The surface covered by this binder was a stretch of beta sheet on the thiamine biosynthesis protein ThiS from Micrococcales, together with neighboring loops and the C-terminal tail. It offered exposed hydrophobic side chains bordered by polar and charged groups.

The target sequence was: MESRSAPVPGPGTGASLPEIEVHLFAAVAAALGAERMLLRAGTVDEALGQLRAATDAPGARVLDSCSLLVNSVVCRDRTRALAPGDRVDVLPPFAGG

The starting design, a two-helix minibinder of 63 residues, was: PSVVEKYMEDFEEQMQIYEELFERMAKEGKSEEAFEELFELFLEQLREFIREFIRELKRELAQ

Here is the predicted structure of the unmutated complex.
Amino acid sequence: MESRSAPVPGPGTGASLPEIEVHLFAAVAAALGAERMLLRAGTVDEALGQLRAATDAPGARVLDSCSLLVNSVVCRDRTRALAPGDRVDVLPPFAGG
Amino acid sequence: PSVVEKYMEDFEEQMQIYEELFERMAKEGKSEEAFEELFELFLEQLREFIREFIRELKRELAQ
Repeated sequence: MESRSAPVPGPGTGASLPEIEVHLFAAVAAALGAERMLLRAGTVDEALGQLRAATDAPGARVLDSCSLLVNSVVCRDRTRALAPGDRVDVLPPFAGG
Repeated sequence: PSVVEKYMEDFEEQMQIYEELFERMAKEGKSEEAFEELFELFLEQLREFIREFIRELKRELAQ
């Protein structure tokens, strides 16, 4: 009847982190070697952590100075939850090089 | 390249990015408030850009 230590019977749906699309511009794209990336992340902070882990120390510093949009809207709260299909734009600082 | 040329190239690149972002907001029907927030972000970035440009230009002219 009830499972003692086995998975609960029913649909084989497990919770997973949402798949989101990250768009990288200019110096950020250069630091990551890509203009677009697919990530599985539950919050903006988590997505940024994955990007930092995918580049070196100079790239991480670029990421620390970036501005973010979620679905084309400025996002200053990086604890914001993400949903499947969300788009995150990562914009480098406007300062010259 | 000269300081002026370098900063103008960076400015042009950034302007293309923001043009794309504003056009996308319009196509997606984002609110006036969302447009104002992106414009405010643009102005923040532009202020820092001008400050840095002037500082670097002064440094170049002092050589």

The binder's first helix lay across the target's Phe25, Leu69 and Leu91, its second covered Val73 and Val74, and both met Phe94 in the tail. Throughout, substitutions are in the binder, and residues numbered above 63 belong to the target, as do His23, Phe25 and Ala26. All the structures and outcomes we will follow were predicted by computer, not measured.

## Variant 1: positions 14, 30 and 45

We begin with Gln14 to Ala, Lys30 to Arg and Gln45 to Pro. Both glutamines had touched Phe94, with Gln45 also hydrogen-bonding to its backbone. Lys30, in the binder's loop, had bonded to the Asn71 backbone and rested on Val73.

The predicted effect was strongly negative against the starting design. Arg30 kept its bond but left Val73, and Pro45 lost the bond to Phe94. Proline may also have distorted the second helix.

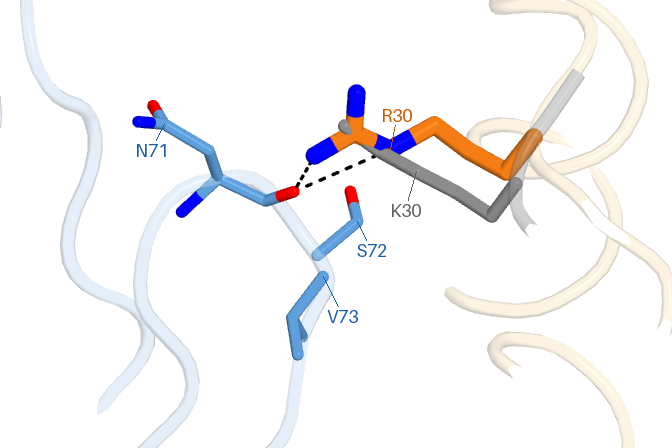
Lys30 to Arg is shown beside Asn71 and Val73, with the old side chain gray, the new one orange and target residues blue. Here and below, any dashes link polar atoms that lie close in one sampled model; some don't hold up in repeat predictions, and the text doesn't count them.

## Variant 2: positions 15, 34 and 38

Next came Met15 to Val, Ala34 to Asp and Leu38 to Asp. Met15 had lacked a steady partner, Ala34 had touched Val73, and Leu38 had covered Leu69 and Val74.

The combination was predicted to be neutral. Both aspartates met Val73, Asp38 hydrogen-bonded to the Val74 backbone, and binder Gln14 gained bonds to the tail. These may have offset the lost hydrophobic packing.

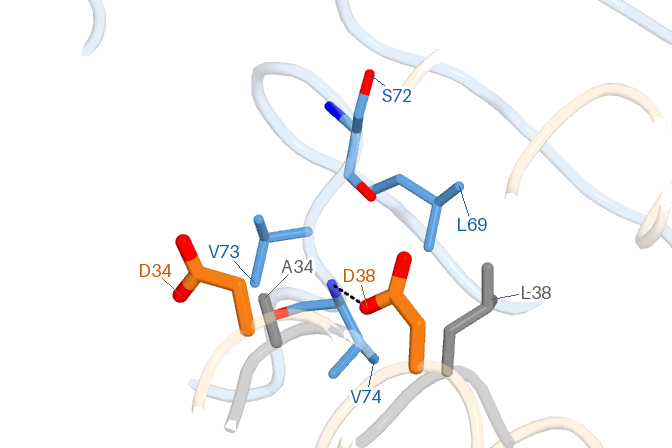
Leu38 to Asp and Ala34 to Asp appear beside the target's Leu69, Val73 and Val74.

## Variant 3: positions 21, 38 and 49

This variant combined Leu21 to Tyr, Leu38 to Phe and Phe49 to Ser. Leu21 had sat on Leu69 and Leu91, Leu38 on Leu69 and Val74, and Phe49 on Phe94.

A large predicted loss followed. Yet Tyr21 added a hydrogen bond to Asp89, Phe38 reached Leu91, and Ser49 still met Phe94. The contacts alone did not explain this result.

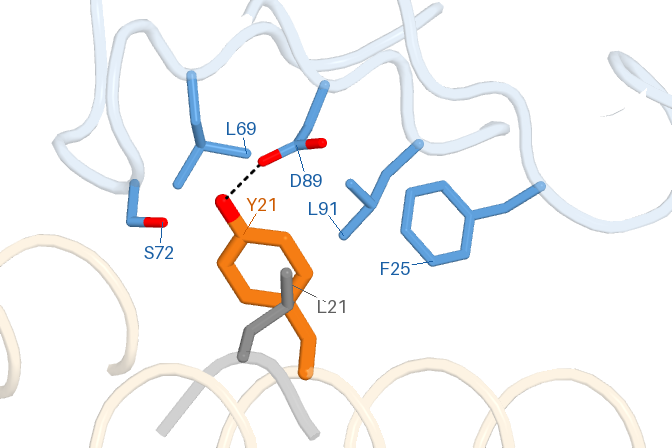
Leu21 to Tyr is drawn among the target's Phe25, Leu69, Asp89 and Leu91.

## Variant 4: positions 10, 14 and 45

Now consider Asp10 to Ile, Gln14 to Glu and Gln45 to His. Asp10 had made no lasting contact, while the glutamines had lain against Phe94.

Predicted affinity stayed about level. Ile10 reached Ala95, and Glu14 remained on Phe94. His45 kept its packing and exchanged the Phe94 backbone bond for one to Ser67, perhaps an even trade.

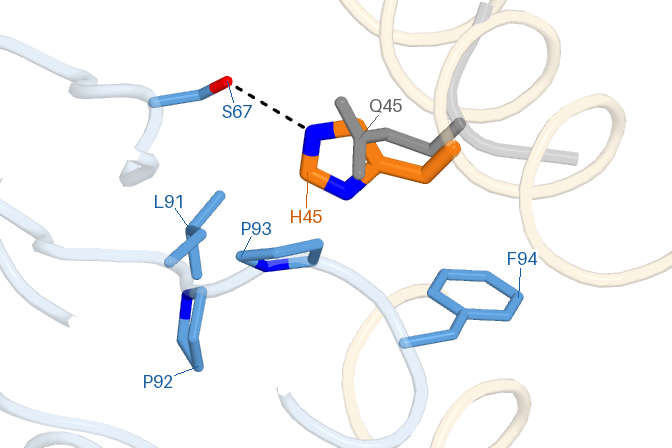
Gln45 to His is shown with the target's Ser67, Pro93 and Phe94.

## Variant 5: positions 10, 17 and 37

Here the substitutions were Asp10 to Gln, Ile17 to Tyr and Glu37 to Lys. Ile17 had leaned on the target's Phe25, and Glu37 on Val74.

Together they were expected to reduce affinity. Gln10 nevertheless bonded to the Gly96 backbone and Tyr17 to Asp89, while Lys37 stayed on Val74. The tyrosine may have been too bulky against the sheet.

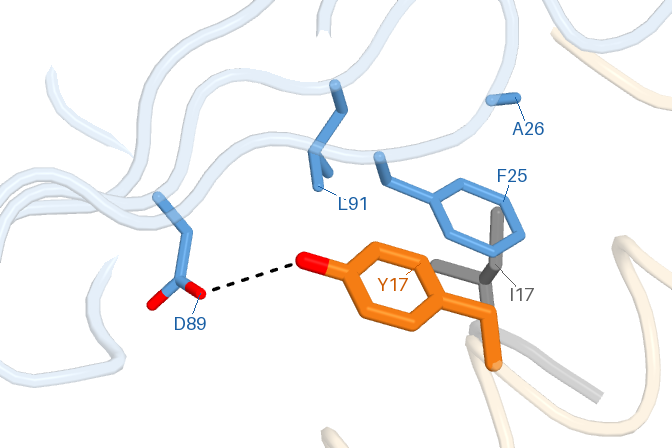
Ile17 to Tyr appears with the target's Phe25, Asp89 and Leu91.

## Variant 6: positions 20, 28 and 45

Glu20 to Met came with Glu28 to Gln and Gln45 to Met. Glu20 had grazed the target's Phe25, Glu28 had bonded to Ser72 and formed a salt bridge with Arg87, and Gln45 had held Pro93 and Phe94.

The predicted effect was negligible. Met20 settled onto Phe25, Gln28 kept only the Ser72 bond, and Met45 largely withdrew. The lost polar interactions were apparently dispensable or compensated.

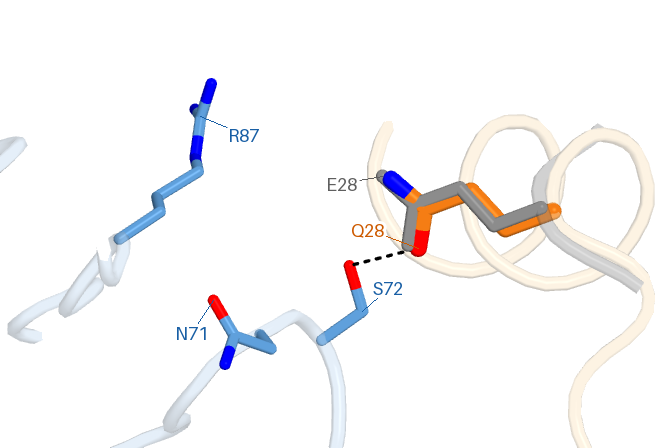
Glu28 to Gln is drawn near the target's Ser72 and Arg87.

## Variant 7: positions 11, 34 and 41

The next set was Phe11 to Ile, Ala34 to Tyr and Leu41 to Ser. Phe11 had brushed Phe94, Ala34 had met Val73, and Leu41 had covered Ser67 and Val74.

This was computed to be highly unfavorable. The binder shifted, with Tyr34 bonding to Asn71 and Ser41 to the backbone of Ser72 and Val74. Those bonds probably could not repay the disrupted packing, which included binder Leu21 leaving Leu69.

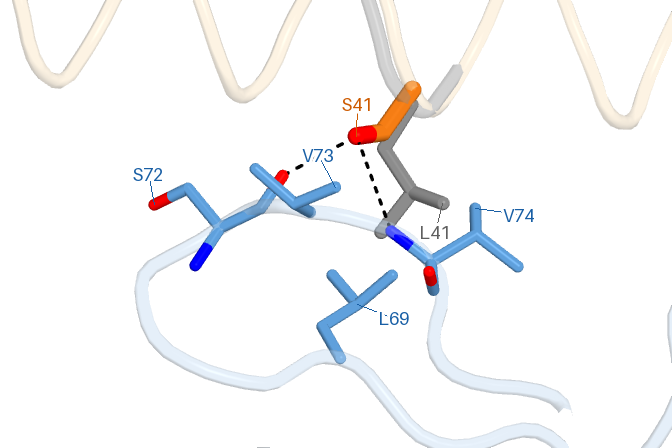
Leu41 to Ser is shown near the target's Ser72 and Val74, with the old binder overlaid on the new pose.

## Variant 8: positions 30, 38 and 42

Lys30 to Arg returned, alongside Leu38 to Gln and Phe42 to Met. Lys30 had held Asn71 and Val73, Leu38 had covered Leu69 and Val74, and Phe42 had touched Phe94.

The set was predicted to be severely deleterious. The binder could not be placed reliably, so there were no new contacts to interpret. Weakening separate hydrophobic patches at once was a possible cause.

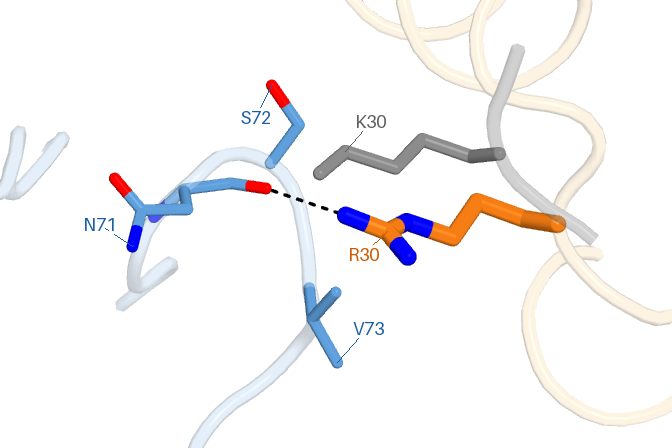
Lys30 to Arg appears beside the target's Asn71, Ser72 and Val73.

## Variant 9: positions 6, 24 and 46

Then came Lys6 to Arg, Arg24 to Asn and Leu46 to Phe. Lys6 had no regular partner, and Leu46 had touched Phe94. Arg24 had bonded to Ser72 and paired with Asp89, close to the positively charged Arg87.

Affinity was expected to change little. Arg6 skimmed Gly97, Phe46 stayed on Phe94, and Asn24 scarcely reached the target. Relief of charge repulsion may have balanced the lost salt bridge.

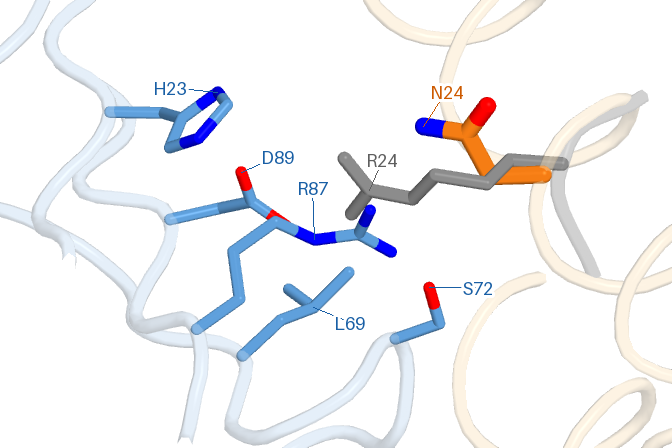
Arg24 to Asn is drawn with the target's Ser72, Arg87 and Asp89.

## Variant 10: positions 10, 14 and 38

This variant carried Asp10 to His, Gln14 to Phe and Leu38 to Val. Gln14 had rested on Phe94, and Leu38 had spanned Leu69 and Val74.

The predicted loss was large. Val38 reached only Leu69, and although Phe14 met Phe94, the binder's Tyr18 and Phe42 lost it. The new ring may have displaced them.

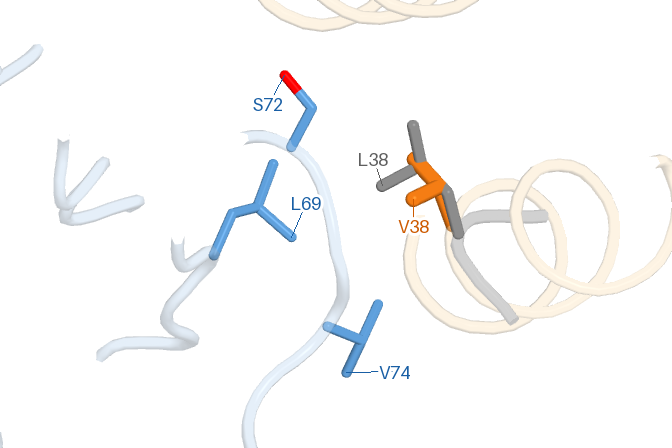
Leu38 to Val is shown against the target's Leu69 and Val74.

## Variant 11: positions 7, 38 and 46

Next were Tyr7 to Trp, Leu38 to Lys and Leu46 to Ile. Tyr7 had made no consistent contact, Leu38 had lain on Leu69 and Val74, and Leu46 on Phe94.

These were expected to reduce affinity sharply. No dependable binding arrangement emerged. Lysine may have suited the hydrophobic patch poorly, although the earlier tolerance of aspartate argued against blaming charge as such.

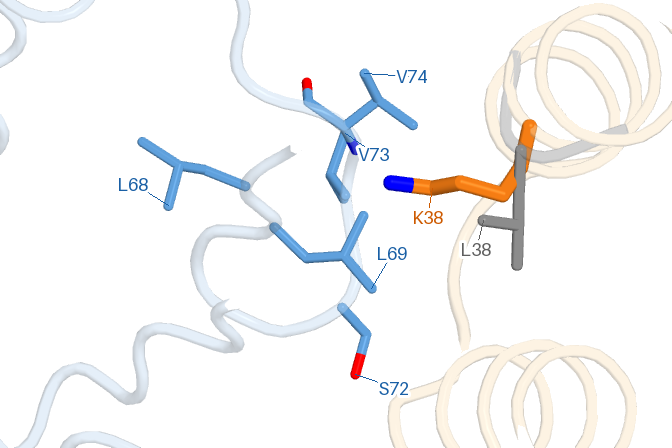
Leu38 to Lys appears near the target's Leu69 and Val74, with the variant overlaid on the earlier pose.

## Variant 12: positions 21, 24 and 46

Take now Leu21 to Phe, Arg24 to Phe and Leu46 to Ser. Leu21 had contacted Leu69 and Leu91, Arg24 had engaged Ser72, Arg87 and Asp89, and Leu46 had met Phe94.

The computed effect was very unfavorable, and the binder's position became uncertain. As in variant 3, a ring at position 21 may have fitted poorly, but both variants also put serine in place of a partner of Phe94.

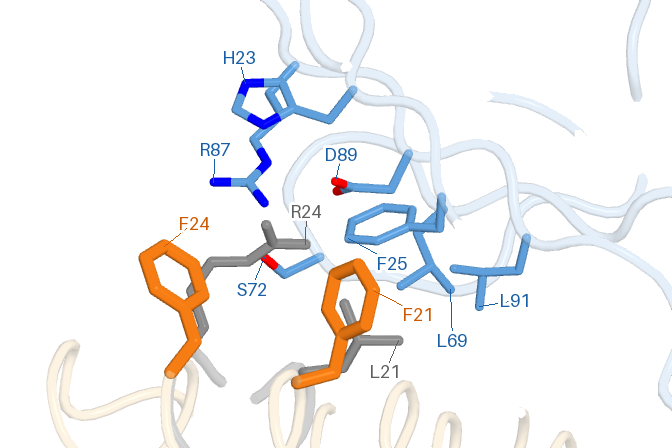
Leu21 to Phe and Arg24 to Phe are drawn with the target's Leu69, Arg87, Asp89 and Leu91.

## Variant 13: positions 24, 25 and 49

Arg24 to Trp was joined by Met25 to Gln and Phe49 to Tyr. Arg24 had bonded to Ser72 and Asp89, binder Met25 had touched Ser72, and Phe49 had lain against Phe94.

The predicted effect was negative. Trp24 covered Asn71, Ser72 and Arg87, Gln25 bonded to the Ser72 backbone, and Tyr49 kept Phe94. Binder Glu28 lost its Ser72 bond, possibly through crowding by tryptophan.

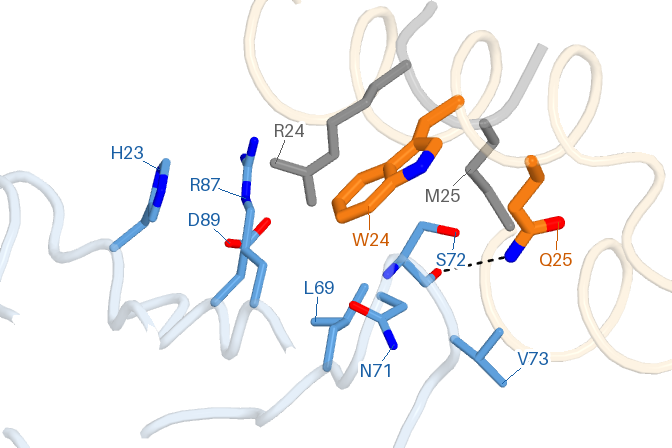
Arg24 to Trp and Met25 to Gln appear around the target's Asn71, Ser72 and Arg87.

## Variant 14: positions 13, 37 and 38

Here the substitutions were Glu13 to Asp, Glu37 to Arg and Leu38 to Phe. Glu13 had grazed the target's Ala26, Glu37 had met Val74, and Leu38 had covered Leu69 and Val74.

The combination was expected to enhance affinity, and it replaced the starting design as the running best. Arg37 added a hydrogen bond to the Val74 backbone, Phe38 made only light contact, and Asp13 had no steady partner. The binder's Ile17 and Tyr18 both gained Leu91, so the new bond and closer seating on the sheet may each have helped.

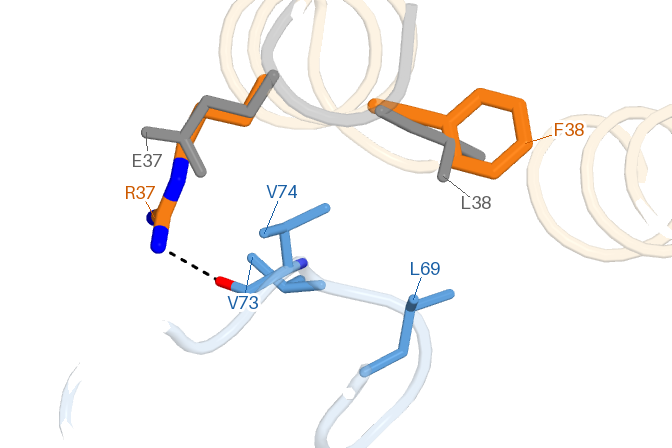
Glu37 to Arg and Leu38 to Phe are shown beside the target's Leu69, Val73 and Val74.

## Variant 15: positions 13, 17 and 28

On that background came Asp13 to Glu, Ile17 to Val and Glu28 to Leu. Asp13 had been unengaged, Ile17 had touched the target's Phe25 and Leu91, and Glu28 had bonded to Ser72 and Arg87.

A predicted gain made this the running best. Glu13 rested on the target's Ala26, and Val17 kept isoleucine's partners, while Leu28 only brushed Ser72. The salt bridges to Arg87 and Asp89 disappeared, so the contacts gave no clear explanation, though valine may have fitted more easily.

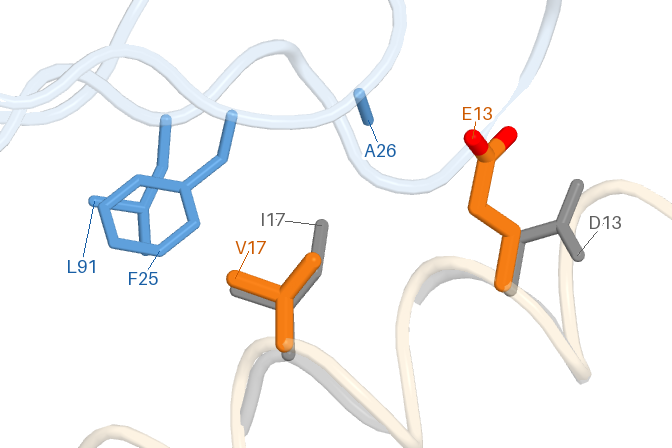
Ile17 to Val and Asp13 to Glu are drawn with the target's Phe25, Ala26 and Leu91.

## Variant 16: positions 10, 30 and 38

Asp10 to Ile accompanied Lys30 to Arg and Phe38 to Leu. In the running best, Asp10 had skimmed the tail, Lys30 had held Asn71 and Val73, and Phe38 had settled on Leu69.

This was predicted to be strongly deleterious. Leu38 touched Leu69 and Val74, but Arg30 again lost Val73, and binder Val17 left Leu91. Arginine's recurring presence in large predicted losses suggested a poor fit at position 30, though it was never tested alone.

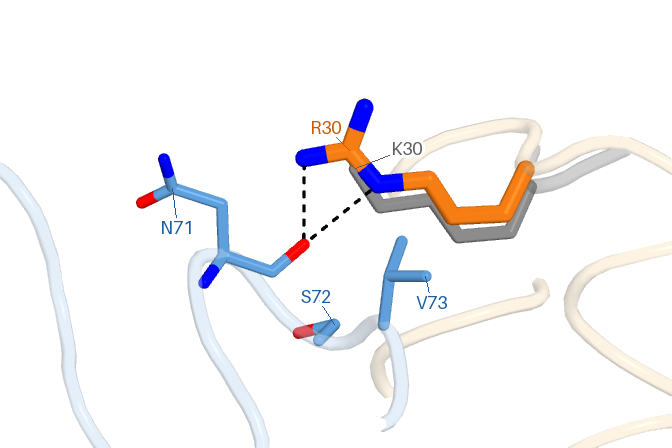
Lys30 to Arg is shown with the target's Asn71, Ser72 and Val73.

## Variant 17: positions 14, 38 and 49

This variant combined Gln14 to Leu, Phe38 to Leu and Phe49 to Asp. Gln14 had touched Phe94, Phe38 had met Leu69, and Phe49 had covered Phe94 and Ala95.

A steep predicted loss resulted, with no trustworthy placement of the binder. Putting a carboxylate beside the hydrophobic Phe94 was a plausible contributor.

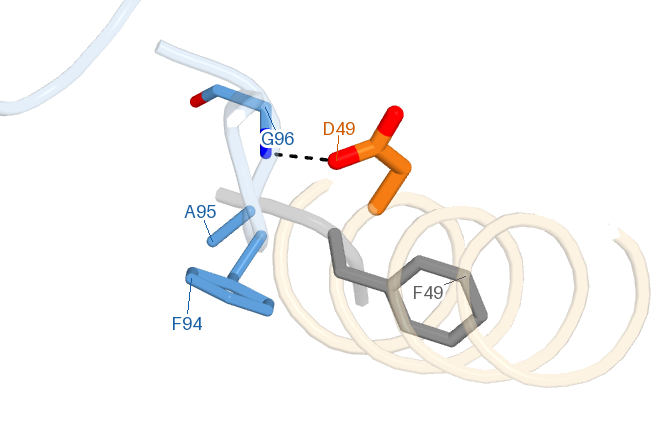
Phe49 to Asp appears beside the target's Phe94, Ala95 and Gly96.

## What the predictions favored

The best design overall was variant 15, which carried Ile17 to Val, Glu28 to Leu, Glu37 to Arg and Leu38 to Phe relative to the start.

Its sequence was: PSVVEKYMEDFEEQMQVYEELFERMAKLGKSEEAFERFFELFLEQLREFIREFIRELKRELAQ

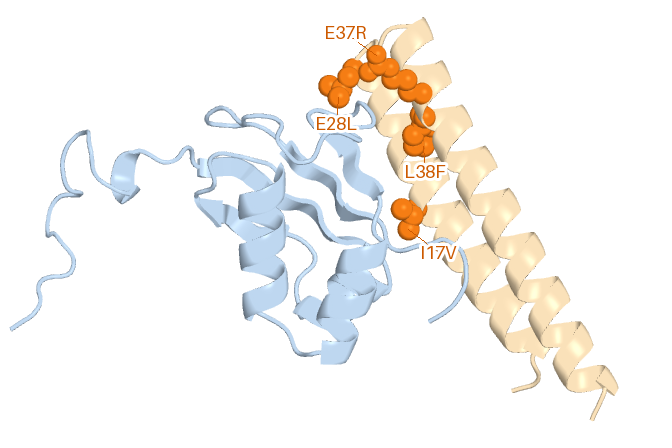
The final complex shows the target in pale blue and the binder in pale orange, with substituted side chains as orange spheres.

So what did this target want? The predictions favored a largely aromatic cradle for Phe94, built from binder Phe11, Met15, Tyr18, Phe42 and Phe49, with Gln14 and Gln45 alongside. Over the target's Phe25 and Leu91, they favored aliphatic side chains at positions 17 and 21. Along Leu69 to Val74, the best arrangement used Lys30 and Arg37, both able to reach the target's backbone, with hydrophobic Ala34, Phe38 and Leu41. Binder Glu44 kept its salt bridge to Arg76, but those from positions 24 and 28 appeared expendable.

Because substitutions always came in groups, the warnings remain inferences. The predictions argued against rings at 14, 17, 21 or 24, arginine at 30, serine at 41, proline at 45 and replacing Phe49. Above all, they favored preserving the hydrophobic fit, since extra hydrogen bonds often came without any predicted gain.